Client: The target is the Arm DNA-binding domain-containing protein, with this sequence: MIELSNRPTRAKRIVVVQLKDKKPEPFRTCPEIYLKYDKEKIGICLNALWNALAKDGCYENKKCKISYQNIEQLKTLVWE

The starting antibody Fv is: VH: EVQLQQSGPELVKPGASVKVSCKASGYDFTFDYVYWVKQNHGESLEWIAYINTYDGKAFYNQKFQGKATVTLDKSSSTAFMHLNSLTSEDSAVYYCARLDDAFLFWGQGTLVTVSA VL: QAVVTQESALTTSPGETVTLTCRSSTGAIADDYLTNWVQEKPDHLFSGLIGVTNRRNPGVPARFSGSLTGDKAVLTITGAQTEDEAIYFCALLRHGFAVFGGGTKLTVL

Backbone model:
Amino acid sequence: MIELSNRPTRAKRIVVVQLKDKKPEPFRTCPEIYLKYDKEKIGICLNALWNALAKDGCYENKKCKISYQNIEQLKTLVWE
Amino acid sequence: EVQLQQSGPELVKPGASVKVSCKASGYDFTFDYVYWVKQNHGESLEWIAYINTYDGKAFYNQKFQGKATVTLDKSSSTAFMHLNSLTSEDSAVYYCARLDDAFLFWGQGTLVTVSA
Amino acid sequence: QAVVTQESALTTSPGETVTLTCRSSTGAIADDYLTNWVQEKPDHLFSGLIGVTNRRNPGVPARFSGSLTGDKAVLTITGAQTEDEAIYFCALLRHGFAVFGGGTKLTVL
Repeated sequence: MIELSNRPTRAKRIVVVQLKDKKPEPFRTCPEIYLKYDKEKIGICLNALWNALAKDGCYENKKCKISYQNIEQLKTLVWE
Repeated sequence: EVQLQQSGPELVKPGASVKVSCKASGYDFTFDYVYWVKQNHGESLEWIAYINTYDGKAFYNQKFQGKATVTLDKSSSTAFMHLNSLTSEDSAVYYCARLDDAFLFWGQGTLVTVSA
Repeated sequence: QAVVTQESALTTSPGETVTLTCRSSTGAIADDYLTNWVQEKPDHLFSGLIGVTNRRNPGVPARFSGSLTGDKAVLTITGAQTEDEAIYFCALLRHGFAVFGGGTKLTVL
């Protein structure tokens, strides 16, 4: 019996960010959003975003909408 | 065990190109960030680029735009960095590193020596 | 572009607590800078210790901890060991790029 992967598998939940005038964009985790966008672009710091998503599963301000989604939805969001 | 295995050392002449490979094993290469880092003679580290393995999009340190090109081959779980038009200032050790919230794993380094 | 500054060298003794600091020329280091700490041992052996300010990588000893204190990022080694003698880099991961500090050489005598 061969164990081709014995690493813990990440949960199949992702974070989707939609900037006001842009297409939805997937990230694996909230910290990874800040690899691409600074706090000023998103309108919220990392710890506050974690708290909001932990409470409601989603967050919205004037600059963006951010939500947890299923990884299967990732396959439908990224066609390019 | 999870590993990042880089290609072996390169000794090349000025003006040549080199392609450094970084093969990932022991995990799914589907949604990841691979960083490329240059270690200069003085032991300083410079970020070159990263590539998102999901969509293949790369982001470059402006200093290395035109010098470096990063790509990936999902079927072999390998990331590549191509350096062109080499000069002696490009002589360094080059690393790939996997970012998963943190710099989780580092490759062993690839020594590139540019000598006339 | 930001300049990231670390102590060039620190000396400690086994069992002592030592603190390494990381400062950015652009101001206070915030939680969204995703501060990383990386250890380099002889022969260019790099190991990631901590990311996202304070998240210890799997297998990293509990004596290593990270925090944001005042304007700076901090790596604390509580009860230093002789094998902790190494060079420690902080890295700030921002908006499509990364900036490494110059590294701190820690000597454990």

Consultant: All structures and binding effects here come from calculation, not from experiment.

Client: I'll number each chain sequentially, using H: and L: for the antibody's heavy and light chains and no prefix for the target. What does H:F31G do in CDR-H1?

Consultant: It is predicted to bind more weakly. H:F31 rests against F27, R28 and L74, and its backbone hydrogen-bonds to R28. The variant has no reliable pose, but glycine plausibly gives up that packing and loosens the loop.

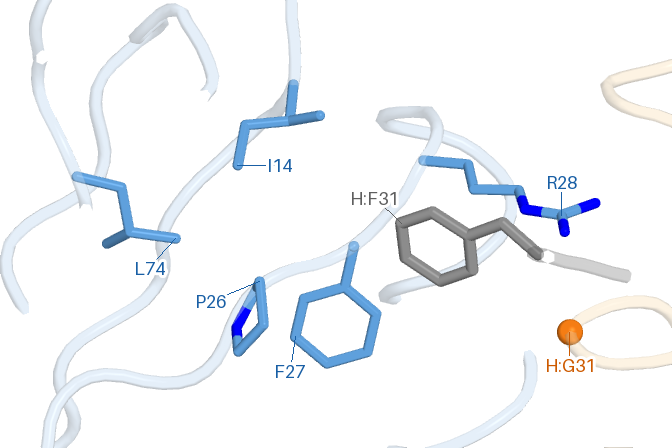
H:F31G near target F27, R28 and L74, with the old side chain gray, the new one orange and target residues blue. In every panel, a dashed line is a polar contact in that particular model; the text follows the consensus of the predictions, so the two can differ.

Client: And H:L104Y, in CDR-H3?

Consultant: The calculation disfavors it. H:L104 has no consistent contact with the target, and the variant's placement is uncertain, so the contacts offer no explanation.

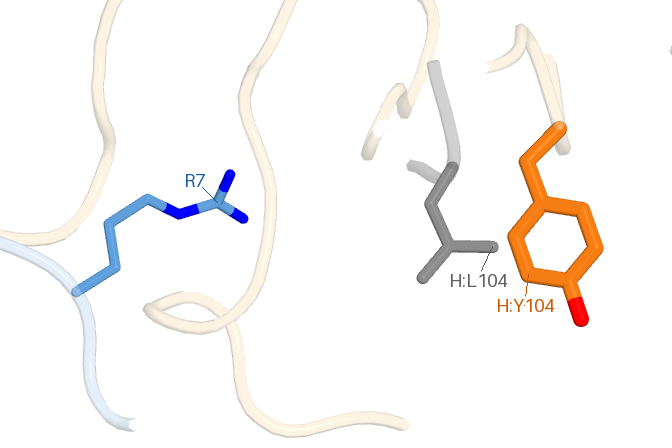
H:L104Y with target R7.

Client: What about H:Y33N + L:R55W?

Consultant: That pair is predicted to bind far more weakly. H:Y33 in CDR-H1 lies against E32 and L35, while L:R55 in CDR-L2 leans on W50. Asparagine may be too small and tryptophan too bulky, but no dependable pose emerges, and their effects can't be separated.

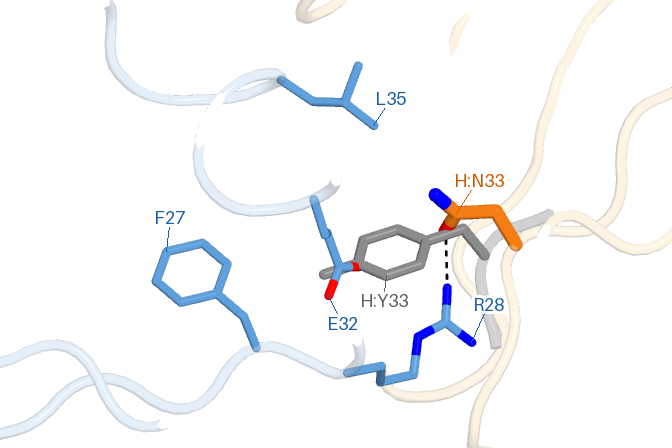
H:Y33N with target F27, R28, E32 and L35.

Client: How does H:F31V + H:L99V fare?

Consultant: It is predicted to destabilize the complex greatly. Besides the H:F31 contacts, this puts at risk those of H:L99 in CDR-H3, which touches L35 and hydrogen-bonds to R28 through its backbone. Valine shortens both side chains and might fall short at either site, though the resulting pose is unresolved.

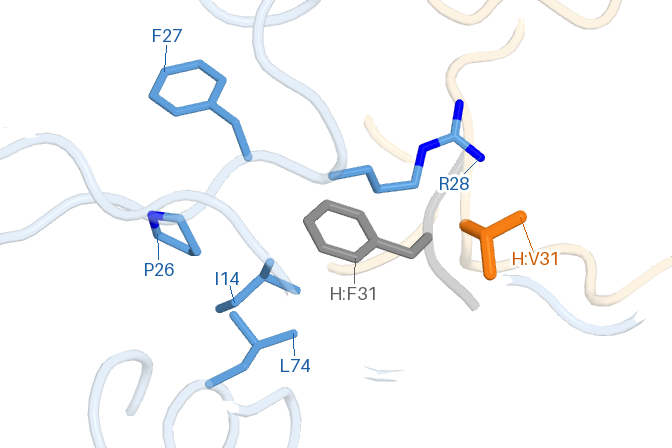
H:F31V laid onto the earlier pose, with target F27, R28 and L74.

Client: Suppose the only replacement is H:Y33F.

Consultant: The calculation strongly disfavors it. Phenylalanine keeps the ring that meets E32 and L35, yet the variant can't be placed with confidence. Since only the hydroxyl is removed, I infer that it matters, although the starting contacts don't show why.

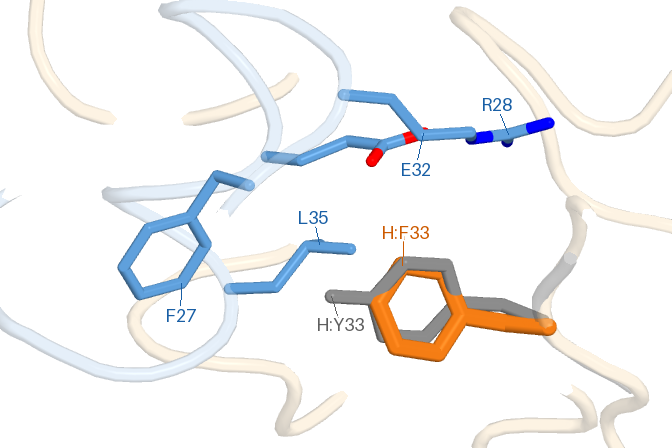
H:Y33F laid onto the earlier pose, with target F27, R28, E32 and L35.

Client: And H:Y33F + L:R94K together?

Consultant: Weaker binding than the starting design is predicted. L:R94 in CDR-L3 only grazes Y34, L35 and D38, and lysine preserves its charge. The loss is milder than with H:Y33F alone, but with both poses uncertain, I can't trace that to a contact.

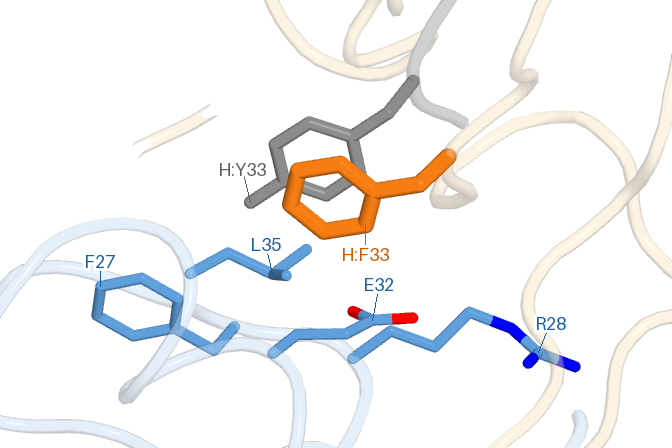
H:Y33F with target F27, R28, E32 and L35.

Client: What happens with L:D32F, in CDR-L1?

Consultant: It is predicted to bind much more weakly. L:D32 sits against Y34 and hydrogen-bonds to the backbone of K39. A phenyl ring can't make that bond and needs more room, a likely cause, though the variant has no trustworthy pose to confirm it.

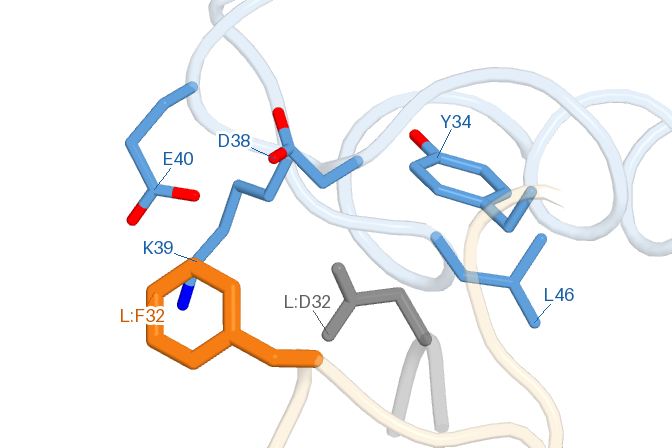
L:D32F laid onto the earlier pose, with target Y34, D38 and K39.

Client: How about H:Y50L + H:L99V?

Consultant: This variant is disfavored by the calculation. H:Y50 in CDR-H2 hydrogen-bonds to the backbone of L35, which leucine's side chain cannot do, and valine trims H:L99 beside that same target residue. Either could contribute, and the new arrangement remains unclear.

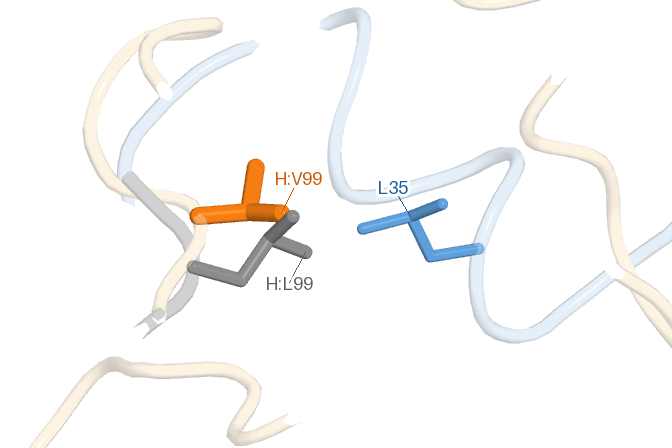
H:L99V with target L35.

Client: What does H:R98N do, at the base of CDR-H3?

Consultant: The prediction is a large destabilization of the complex. H:R98 lies near R7 and R28, so removing its charge might have eased repulsion. Instead, no convincing pose appears. The target contacts don't explain this; perhaps the arginine supports the loop's shape.

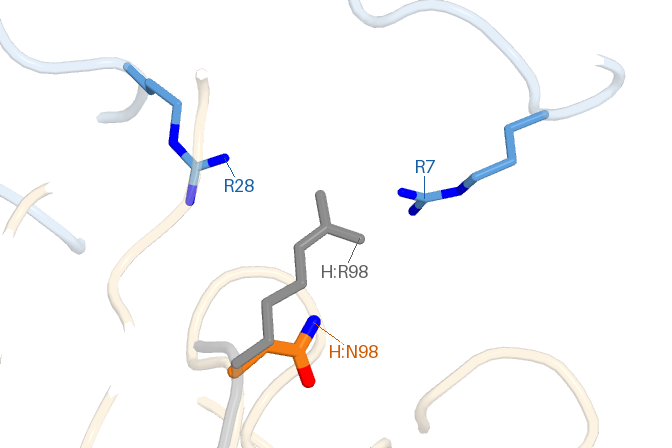
H:R98N laid onto the earlier pose, with target R7 and R28.

Client: And H:Y27S, in CDR-H1?

Consultant: It is predicted to bind far more tightly and becomes the working design. The tyrosine lay against R7, whereas serine just brushes R10, and the pose shifts. H:Y33 now hydrogen-bonds to the backbone of E32, and H:D55 forms a salt bridge with K36, although it also approaches the like-charged E25. The backbone bonds from H:F31 and H:L99 to R28 disappear, as does the contact of H:Y54 with L74. Removing the large ring seems to let the antibody settle differently.

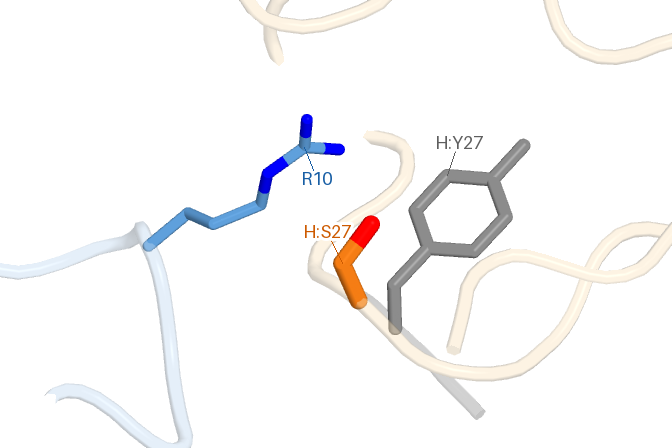
H:Y27S with target R10, the old binder laid onto the new pose.

Client: On that working design, what does H:Y33L do?

Consultant: The calculation disfavors it heavily. Leucine still meets L35, but loses both the packing and the hydrogen bond with E32. The backbone of H:D101 also lets go of E32. Together with the phenylalanine result, this suggests the site needs tyrosine's reach and hydroxyl, beyond a merely hydrophobic side chain.

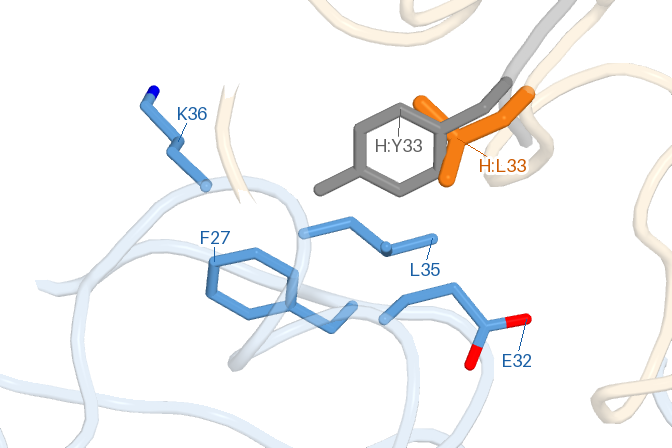
H:Y33L with target F27, E32, L35 and K36.

Client: What about L:L93I, in CDR-L3?

Consultant: Much weaker binding is predicted. L:L93 makes only glancing contact with L35, and the variant's pose is in doubt, so contacts explain little. Isoleucine branches closer to the backbone, which could disturb the loop.

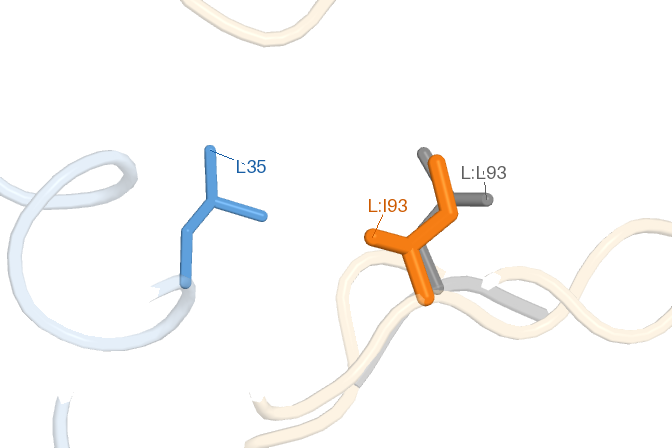
L:L93I with target L35.

Client: And L:R55L?

Consultant: It is predicted to destabilize the complex substantially. Arginine lies against W50, while leucine keeps no lasting target contact, and the H:D101 backbone bond to E32 is lost as well. A long, positively charged side chain can lie along a tryptophan ring, which may be what leucine fails to supply.

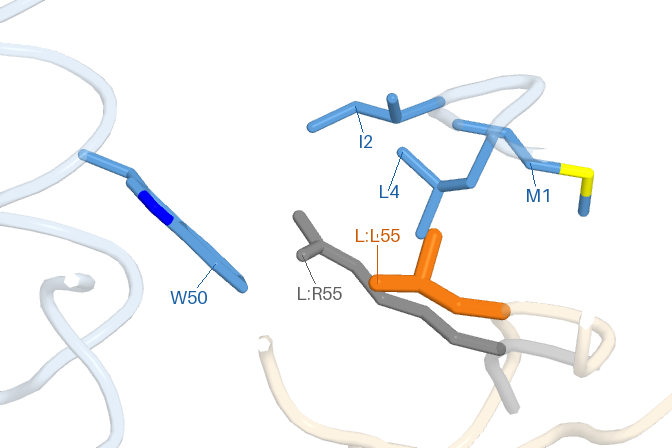
L:R55L with target M1, I2, L4 and W50.

Client: How does H:F31Y + H:N52F come out?

Consultant: The calculation favors it, and both replacements enter the working design. H:Y31 keeps the contacts phenylalanine had in the shifted pose with I14, P26 and R28, but drops I71. In CDR-H2, H:N52 hardly reached F27 and K36, whereas H:F52 packs against both. H:K57 and H:F59 also close onto K36. Fuller packing there is a plausible source of the gain, but neither replacement is tested alone.

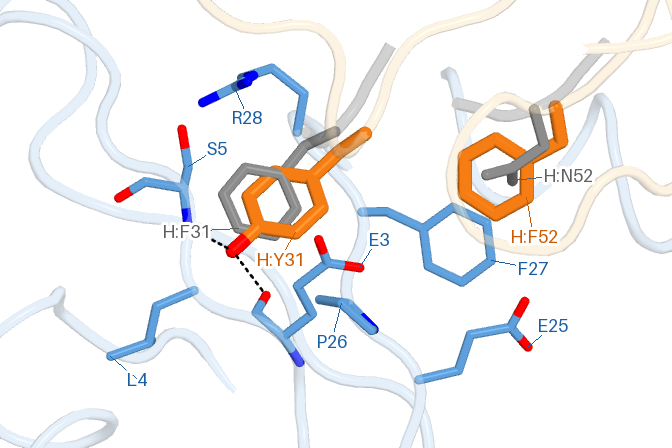
H:F31Y + H:N52F with target E25, P26, F27 and R28.

Client: What of H:D55R + H:L99I?

Consultant: That combination is predicted to bind far more weakly. Arginine could suit E25, but it gives up the H:D55 salt bridge and puts a positive charge near K36. Isoleucine reshapes H:L99, which now rests on E32. Without a credible pose, I can't apportion the loss.

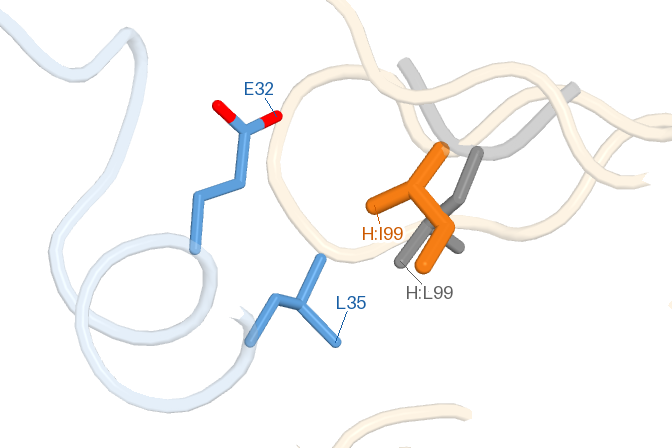
H:L99I with target E32 and L35.

Client: And H:F52Q by itself?

Consultant: It is strongly disfavored by the calculation. The ring of H:F52 covers F27 and K36, and a flexible, polar glutamine probably matches them poorly. Its placement is uncertain, but the result supports a role for the phenylalanine.

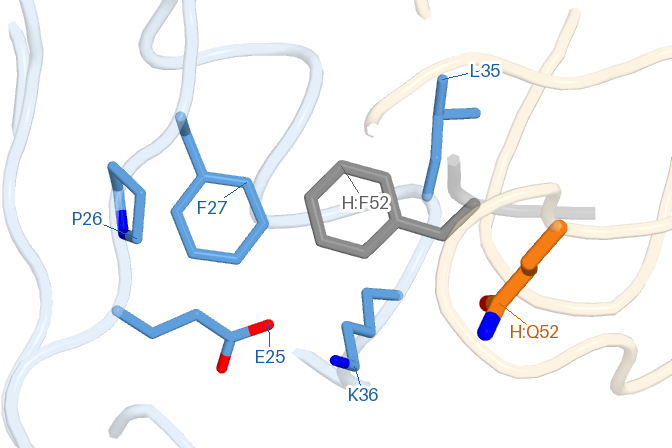
H:F52Q with target P26, F27, L35 and K36.

Client: What does H:K57E do, in CDR-H2?

Consultant: Predicted binding is essentially unchanged, so the working design keeps its lysine. Glutamate trades packing against K36 for a salt bridge with it. That may add little because H:D55 already pairs with K36, and charged groups pay a price for shedding water.

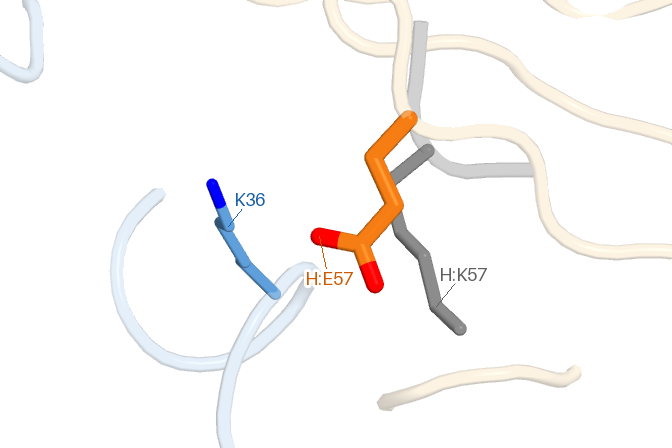
H:K57E with target K36.

Client: And H:Y31L?

Consultant: It is predicted to stabilize the complex, and it is carried forward. Leucine touches I14, P26 and R28 just as tyrosine did, while H:K57 loses its contact with K36. The contacts don't account for the gain, though a compact hydrophobic side chain may fit this patch more comfortably.

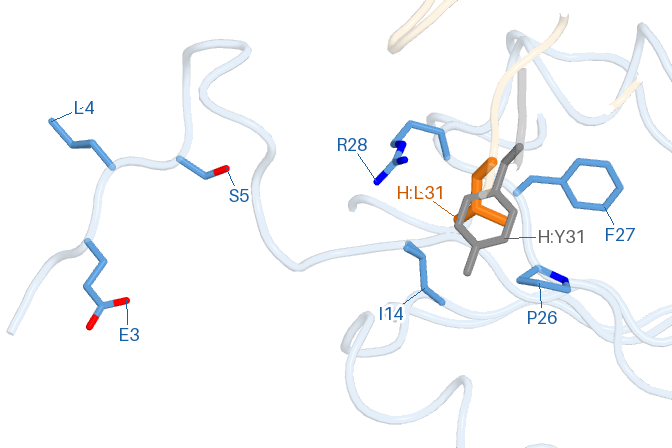
H:Y31L with target I14, P26 and R28.

Client: Which design is best overall?

Consultant: The one carrying H:Y27S + H:F31L + H:N52F. It is predicted to bind far more tightly than the start, with a confidently modelled interface. Its sequence is: VH: EVQLQQSGPELVKPGASVKVSCKASGSDFTLDYVYWVKQNHGESLEWIAYIFTYDGKAFYNQKFQGKATVTLDKSSSTAFMHLNSLTSEDSAVYYCARLDDAFLFWGQGTLVTVSA VL: QAVVTQESALTTSPGETVTLTCRSSTGAIADDYLTNWVQEKPDHLFSGLIGVTNRRNPGVPARFSGSLTGDKAVLTITGAQTEDEAIYFCALLRHGFAVFGGGTKLTVL

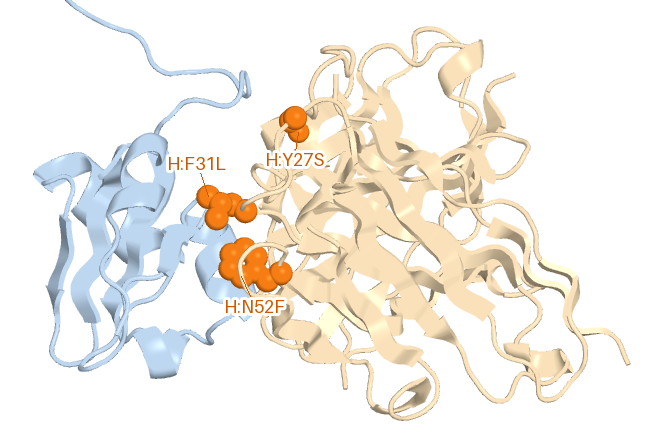
The final complex, with the target pale blue, the binder pale orange and side chains that differ from the start as orange spheres.

Client: So what does this target want from a binder?

Consultant: The predictions favor a close fit along the helical stretch from P31 to K36. Tyrosines at H:33 and H:50 pack on L35 and hydrogen-bond to the target backbone, with H:L99, L:L34 and L:H95 adding contacts. Beside that helix, they favor an aromatic ring at H:52 over F27 and K36, leucine at H:31 against I14 and P26, and a small serine at H:27.

The favored model also meets the target's positive charges with aspartates: H:D28, H:D32 and H:D100 at R28, H:D55 at K36, and L:D32 at K39. W50 is best served by arginine at L:55, among the residues tried.

The calculations argue against replacing H:Y33, stripping the side chain from H:31, putting glutamine at H:52 or placing a bulky ring at L:32. They also caution against changing H:R98, H:L104 or L:L93 merely because their target contacts look slight or unfavorable, and against assuming that another salt bridge to K36 will help.